The target is a CRM domain-containing protein from Opitutae, or possibly one domain of it. Its binding site combines a charged helical face with a nearby strand and loops.

Target sequence: MNRASPGKVRKNLKSIAKTRPVDVKVGKRGITRALLLEVRKPLDKDGIVKVSLNAKKQIRIDQAKELEEELQAELISMIGKTASFARES

Starting antibody Fv: VH: EVQLVESGGGLVQPGGSLRLSCAASGFTLSDYYMHWVRQAPGKGLEWVASIYPKKGYTYYADSVKGRFTISADTSKNTAYLQMNSLRAEDTAVYYCARGNAGIRGSGDFTFGYWGQGTLVTVSS VL: DIQMTQSPSSLSASVGDRVTITCRASQDIYNYLAWYQQKPGKAPKLLIYSASTLQSGVPSRFSGSRSGTDFTLTISSLQPEDFATYYCQQNVFVTPSLTFGQGTKVEIK

Predicted starting complex, target first:
């Protein structure tokens, strides 16, 4: 029964995101319902999900924002072509 | 103990307006998704609207979009459903519900706690 | 939009019977499905979430299962307090909508 402060919870999530393998790769079809379902599974199971974005930088930024909205989750890091999402507790 | 108490139902003419309230106790409203679900007499359940007050996210069923507005007043720990341009098919018992505790994610949209409902009748 | 087709619409059963209710999703919803019980004049009560996980306080005679897009609620030995209407609900919420089945009324034979 260990309660961490909000700031420490976010630090732990960012650390986990750095070492977590990619869960889902966004393909040429972009963000589809099928993709969102696949991204939601690890997010609900583990509280965090890491996604590989296969697009130019501006499109990757737009896709990360779209994922944040569609998953009701927070973008916690964006490193290279990957983006990690978690849900605020 | 988690409790949800709806109020504000009544008889209203088509085209009229009504505001429903869902007073919450036993938890902090802003930390949970809150929902309105309705049930027409003798019919099944229909999701109406959802809000996550902490982030200001709101969602509506297509049947009410543009006519209904879900909101929350965290200082009063109360959610609201403003219903405008009411139609006969909006006649129903309106339930307020909260997401299920301890299963964030799919639990946000699994209705673990319900009020007892308030009746809205839209009739000439 | 994801449609939930629930069957049967109603059934008659005796105390002690095994009762099975089926819900079919029009699209893949993984295990994002819940079951509710509703008695006349009362709010619904959550029985099962994530297709097969029993809500706290719900008797173990209730169980849920998934086979692809087909979901089943089973009551292993029907009790007098189980005469009610049962609803399934999908809660994928990735294109924000929540959909209930039309309900199954379980009546005394």
């Amino acid at each position: 029964m260990n309660r961490a402060s909000p700031g420490k919870v976010r630090k732990n999530l960012k650390s986990i995101a750095k070492t977590r393998p990619v869960d889902v790769k966004v393909g040429k079809r972009g963000i589809t319902r099928a993709l969102l379902l696949e991204v939601r599974k690890p997010l609900d199971k583990d509280g965090i999900v890491k996604v590989s974005l296969n697009a130019k930088k501006q499109i990757r930024i737009d896709q990360a924002k779209e994922l944040e909205e569609e998953l009701q989750a927070e973008l916690i890091s964006m490193i290279g072509k990957t983006a990690s999402f978690a849900r605020e507790s | 103990e988690v409790q949800l108490v709806e109020s504000g139902g009544g008889l209203v003419q088509p085209g009229g307006s009504l505001r429903l309230s869902c007073a919450a106790s036993g938890f902090t409203l802003s930390d949970y998704y809150m929902h309105w679900v309705r049930q027409a007499p003798g019919k099944g359940l229909e999701w109406v609207a959802s809000i996550y007050p902490k982030k200001g996210y709101t969602y509506y069923a297509d049947s009410v979009k543009g006519r209904f507005t879900i909101s929350a007043d965290t200082s009063k720990n109360t959610a609201y459903l403003q219903m405008n341009s009411l139609r006969a098919e909006d006649t129903a018992v309106y339930y307020c519900a909260r997401g299920n505790a301890g299963i964030r994610g799919s639990g946000d949209f699994t209705f673990g706690y319900w009020g007892q409902g308030t009746l809205v009748t839209v009739s000439s | 939009d994801i449609q939930m087709t629930q069957s049967p619409s109603s059934l008659s059963a005796s105390v002690g019977d095994r009762v099975t209710i089926t819900c079919r999703a029009s699209q893949d919803i993984y295990n994002y499905l819940a079951w509710y019980q509703q008695k006349p004049g009362k709010a619904p009560k959550l029985l099962i979430y994530s297709a097969s996980t029993l809500q706290s306080g719900v008797p173990s005679r209730f169980s849920g299962s998934r086979s692809g897009t087909d979901f089943t609620l089973t009551i292993s030995s029907l009790q007098p307090e189980d005469f009610a209407t049962y609803y399934c609900q999908q809660n994928v919420f990735v294109t924000p909508s929540l959909t209930f089945g039309q309900g199954t009324k379980v009546e005394i034979k």

Numbering is sequential along each chain. Binder residues are marked VH or VL, and unmarked residues are the target's. All structures and outcomes here are computed, and none has been checked by experiment.

At the start, VL lies along the helix running from Arg33 to Asp44, while VH mainly meets Gln72, Arg87 and Glu88.

The first mutant combines VH Gly105Arg and VL Tyr32Leu. The glycine's backbone hydrogen-bonds to Arg40, while the tyrosine rests against Leu37, Arg40 and Asp44, hydrogen-bonding to Asp44 and the Arg40 backbone. Were the binder to take on both, the predicted result would be a large loss of binding. No reliable pose emerges. Leucine cannot make those side-chain bonds, and arginine may be repelled by Arg40, but the effects cannot be separated.

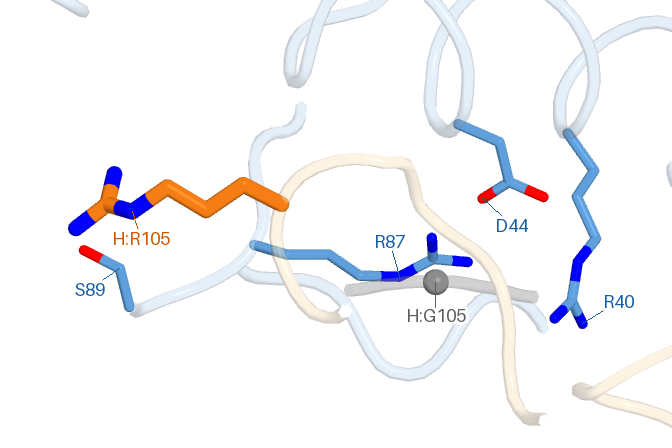
VH Gly105Arg overlaid on the earlier pose near Arg40 and Asp44, with the old side chain gray, the new one orange and target residues blue. These views use one predicted model apiece and draw its polar contacts as dashes; a bond that most other predictions lack is treated as absent in the text.

VH Asp108Pro alters a CDR-H3 residue with no steady target contact. In the prediction, this mutant seems to bind far less strongly than the running best. Its placement is uncertain, and although proline may restrict the loop, contacts offer no explanation.

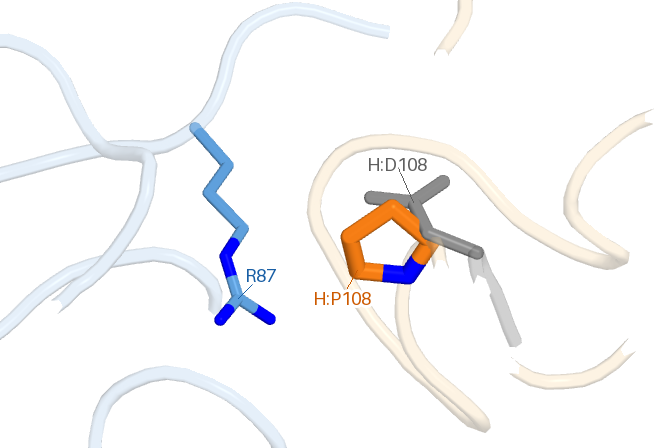
VH Asp108Pro with Arg87.

VH Lys54Ala shortens a CDR-H2 side chain that grazes Glu88 and Ser89. The thing to know is that it weakens the predicted interaction. The pose is unresolved, but the lysine's charge may help attract Glu88 even without close contact.

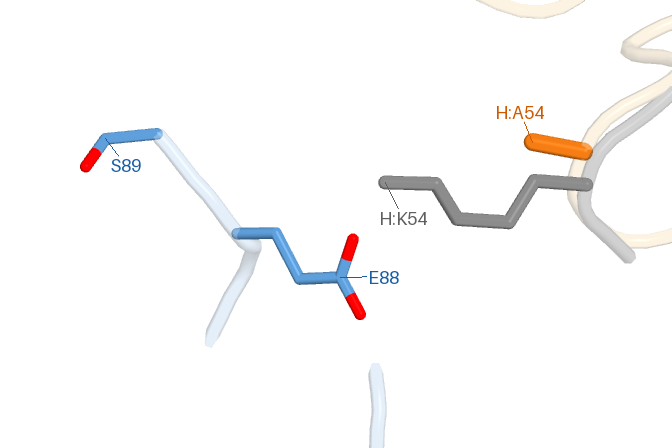
VH Lys54Ala with Glu88 and Ser89.

VH Tyr33Asn and VL Tyr32Asn replace the rings lying against Gln72 and the Leu37–Asp44 stretch, respectively. Taking on both would be expected to reduce binding. The model cannot place this mutant confidently. Asparagine is polar but probably too small to cover the same surface, and either substitution could be responsible.

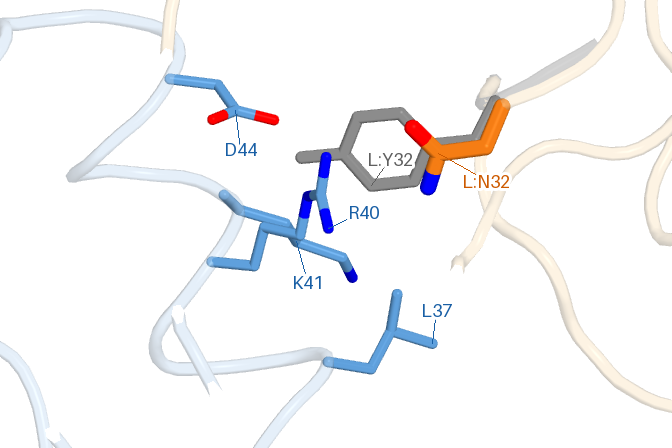
VL Tyr32Asn overlaid on the earlier pose beside Leu37, Arg40, Lys41 and Asp44.

VL Asn91Gly and VL Phe93Gly remove CDR-L3 side chains that brush Arg40 and, for the phenylalanine, Glu70 and Gln72. It seems from the model that this mutant binds much more weakly than the running best. No dependable pose results, perhaps because two glycines leave the loop too flexible.

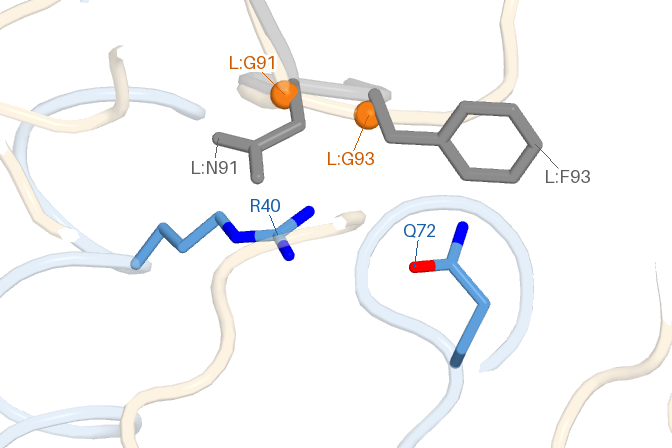
VL Asn91Gly and VL Phe93Gly overlaid on the earlier pose near Arg40 and Gln72.

VH Ser106Lys changes a serine at the fringe of Arg40, Asp44 and Arg87, while VL Tyr32Asn again removes the ring on the helix. The pair greatly weakens the computed interaction and leaves the pose undetermined. A lysine near two arginines may compound the loss of the tyrosine.

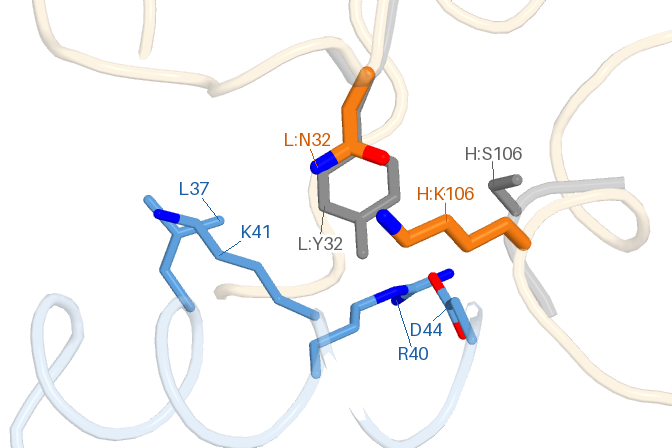
VH Ser106Lys and VL Tyr32Asn overlaid on the earlier pose beside Leu37, Arg40, Lys41 and Asp44.

VH Ser106Gly strips the side chain from that same lightly touching serine. Were the binder to adopt it, a loss of binding would be expected. With no trustworthy pose the cause is unclear, though serine may help shape CDR-H3.

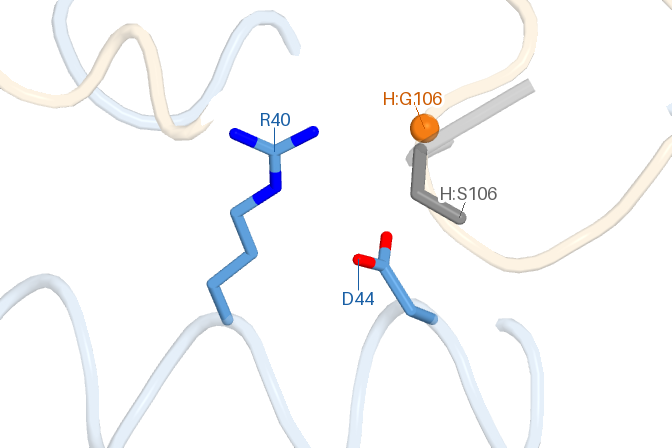
VH Ser106Gly with Arg40 and Asp44.

VH Tyr57Arg replaces a CDR-H2 ring that leans on Gln72. This mutant appears, by prediction, to bind more strongly than the running best, and takes its place. The arginine keeps the Gln72 contact, hydrogen-bonds to the Ala73 backbone and forms a salt bridge with Glu88, which loses its bridge to VH Lys55. VH Tyr33 and VH Tyr52 also engage Glu88, and VH Arg104 no longer holds its charge close to Arg87. A long, positive hydrogen-bond donor probably suits this acidic patch.

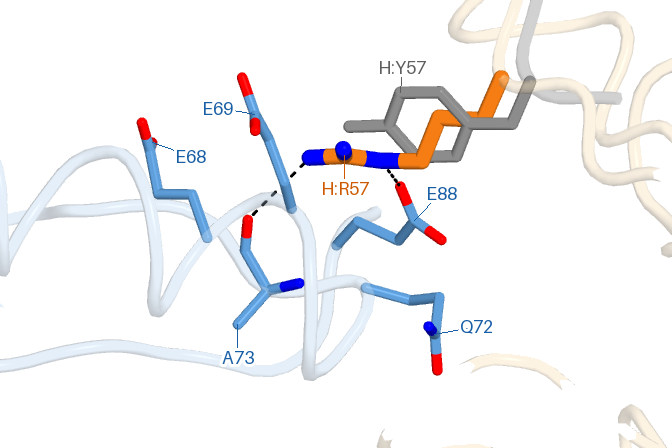
VH Tyr57Arg with Glu68, Glu69, Gln72, Ala73 and Glu88.

VH Asp108Pro is tried on this new background, where the aspartate still lacks a steady contact. What matters is that it weakens the modelled interaction. Proline meets Gln72 and Arg87, but hydrogen bonds from VH Tyr52 to the Ser89 backbone and from VH Tyr59 to Gln72 disappear. Those losses may outweigh the gains.

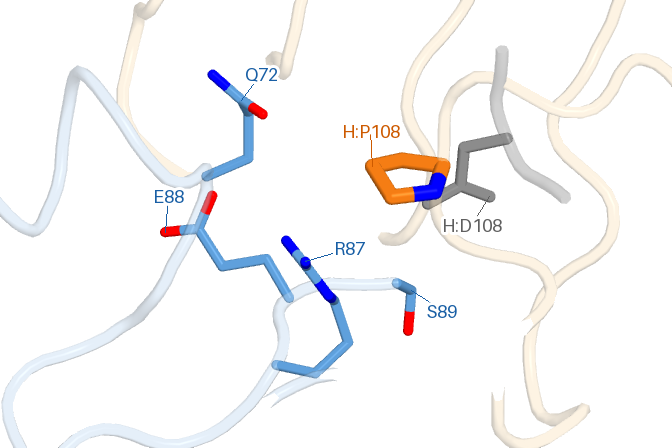
VH Asp108Pro with Gln72, Arg87, Glu88 and Ser89.

VH Ser106Gly, at the serine skimming Arg40 and Asp44, is paired with VL Val92Pro, whose valine hydrogen-bonds to Arg40 through its backbone. Adopting both would bring a predicted drop in binding. The glycine only grazes Asp44, the proline makes no lasting contact, and VL Phe93 moves from Gln72 to Leu37 and Arg40. The lost backbone bond may matter, but the glycine was already unfavorable alone on the earlier background.

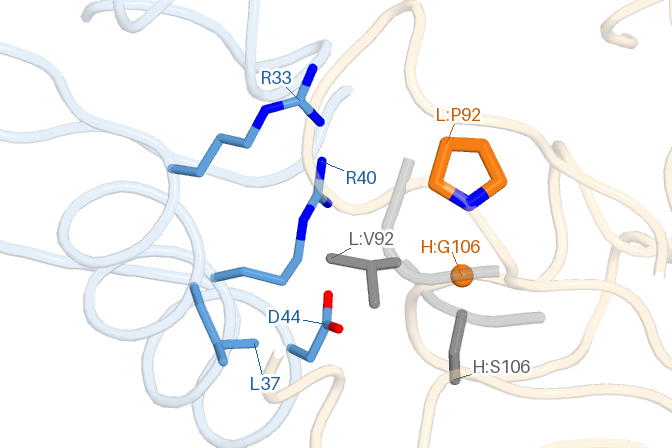
VH Ser106Gly and VL Val92Pro with Arg33, Leu37, Arg40 and Asp44.

VH Tyr33Thr and VL Tyr32Glu replace tyrosines that now touch and hydrogen-bond to Glu88 and Asp44, respectively. The model suggests that this mutant binds far less strongly than the running best. It has no settled pose. Threonine may fall short of Glu88, and glutamate may repel Asp44.

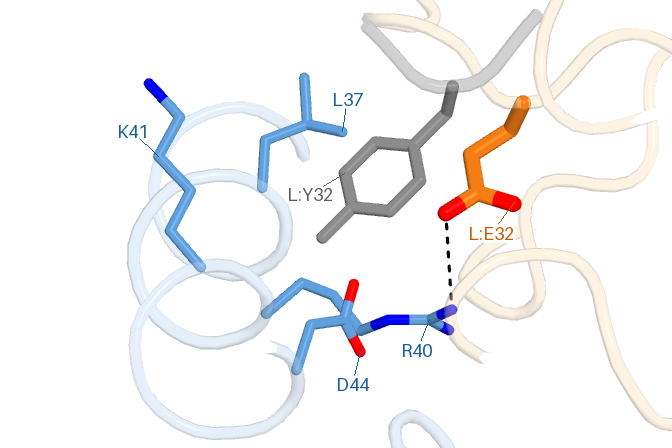
VL Tyr32Glu with Leu37, Arg40, Lys41 and Asp44.

VH Ser106Asp and VL Tyr32Lys put charges in place of the serine near Arg40 and Asp44 and the tyrosine spanning Leu37, Arg40 and Asp44. The point to note is a sharp weakening of the predicted interaction. The pose is again uncertain. On a face carrying both charges, each new side chain may meet repulsion as well as attraction.

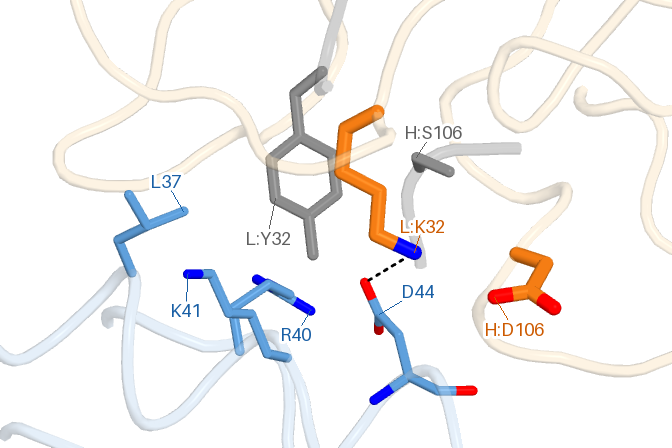
VH Ser106Asp and VL Tyr32Lys with Leu37, Arg40, Lys41 and Asp44.

VH Asp108Pro now comes with VL Asn31Ile in CDR-L1, and neither original residue contacts the target steadily. Were the binder to take on both, the computed result would be improved binding, so this mutant becomes the running best. The pose shifts: the proline rests on Gln72, VH Lys55 reaches Glu74, and VH Arg57 meets Glu68 and Glu69, while VH Tyr59 leaves Gln72. The isoleucine makes no steady contact. Since the proline alone was unfavorable, the isoleucine seems to matter indirectly, but it is never tested by itself.

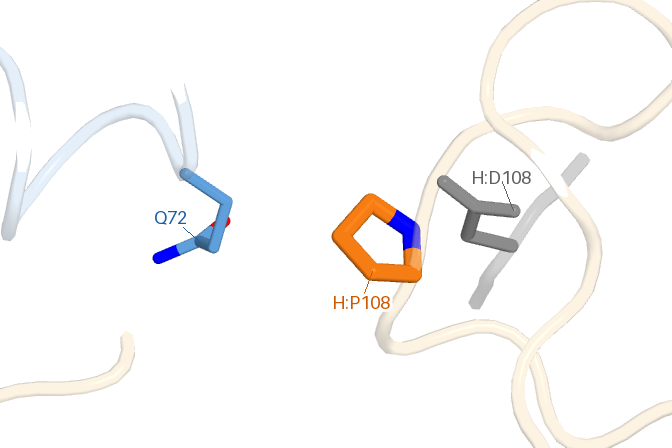
VH Asp108Pro with Gln72.

VH Tyr52Gly removes a CDR-H2 ring lying against Glu88. It seems that this mutant's predicted binding is far weaker than that of the running best. Glycine makes no steady contact and the pose moves, with VH Tyr33 losing Glu88 and VH Lys55 losing Glu74. The ring probably supports this whole group of interactions.

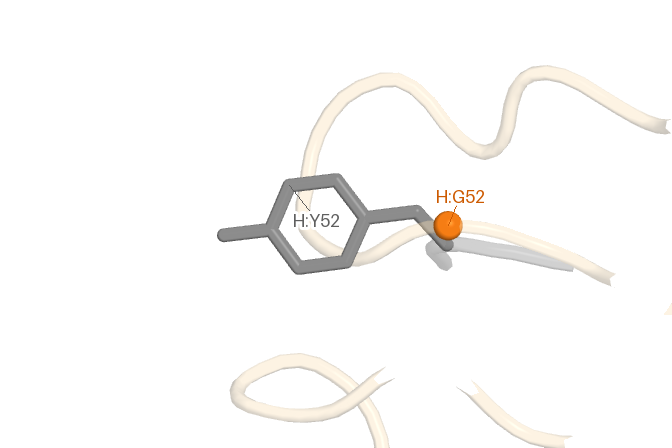
VH Tyr52Gly, with the earlier binder overlaid on the new pose and no target residue close enough to draw.

VL Ile29Leu swaps isomers at a CDR-L1 position that just reaches Leu37. The thing to know is that it leaves the modelled interaction about the same, and it is not kept. Leucine touches Leu37 just as lightly, consistent with its similar size and hydrophobicity.

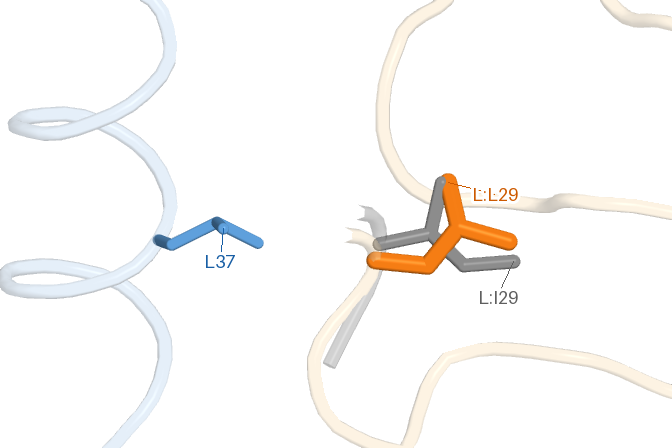
VL Ile29Leu with Leu37.

VH Ser106Asp, at the serine now grazing only Arg40, is combined with VL Asp28Trp, whose aspartate sits against Leu37. Taking on both would cause a large predicted loss of binding. No convincing pose is found. Tryptophan may be too bulky here, though the new aspartate could also be responsible.

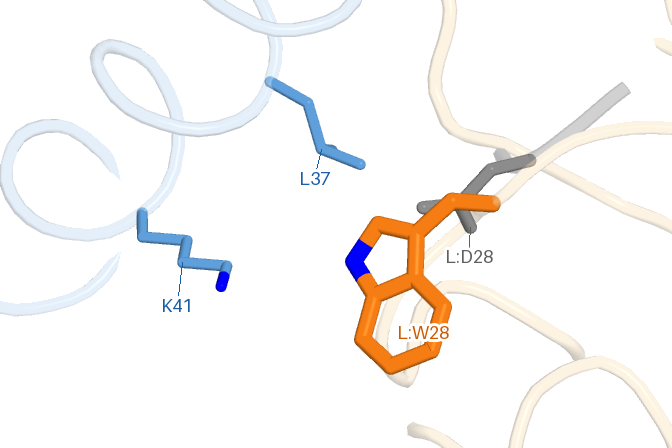
VL Asp28Trp with Leu37 and Lys41.

The best design overall carries VH Tyr57Arg, VH Asp108Pro and VL Asn31Ile. It is predicted to bind far better than the start, with a confidently modelled interface.

Final sequence: VH: EVQLVESGGGLVQPGGSLRLSCAASGFTLSDYYMHWVRQAPGKGLEWVASIYPKKGRTYYADSVKGRFTISADTSKNTAYLQMNSLRAEDTAVYYCARGNAGIRGSGPFTFGYWGQGTLVTVSS VL: DIQMTQSPSSLSASVGDRVTITCRASQDIYIYLAWYQQKPGKAPKLLIYSASTLQSGVPSRFSGSRSGTDFTLTISSLQPEDFATYYCQQNVFVTPSLTFGQGTKVEIK

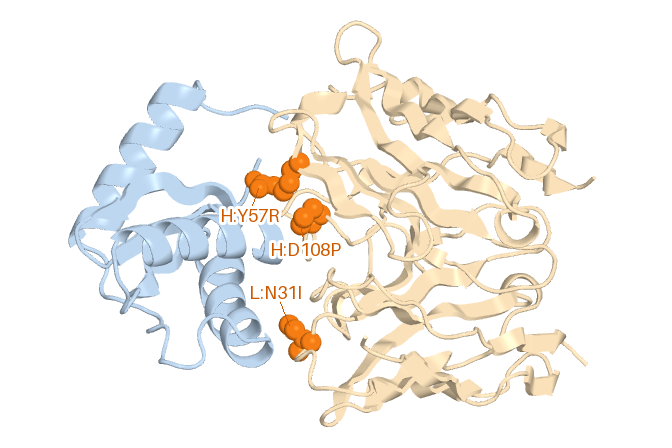
The final complex, with the target pale blue, the binder pale orange and side chains that differ from the start as orange spheres.

The predictions favor a binder that covers two patches. On the acidic one, they favor positive side chains, with VH Arg57 bridging to Glu88 and VH Lys55 to Glu74, and tyrosines at VH 33 and 52 around Glu88. VH Pro108 and VH Phe109 lie against Gln72, although the proline is favored only together with VL Ile31.

On the helix, the predictions favor a ring that can also hydrogen-bond at VL 32, where tyrosine spans Leu37, Arg40 and Asp44. Every mutant replacing it fares worse, though each carries a second substitution. VL Tyr30 covers Lys41, VL Gln27 hydrogen-bonds to Arg33, and hydrophobic VL Val92 and VL Phe93 meet Leu37. VL 29 accepts isoleucine or leucine.

The models argue against stripping side chains from VH Tyr52, VH Lys54 or VH Ser106. Paired substitutions also suggest avoiding charges at VH 106, glycines at VL 91 and 93, and proline at VL 92.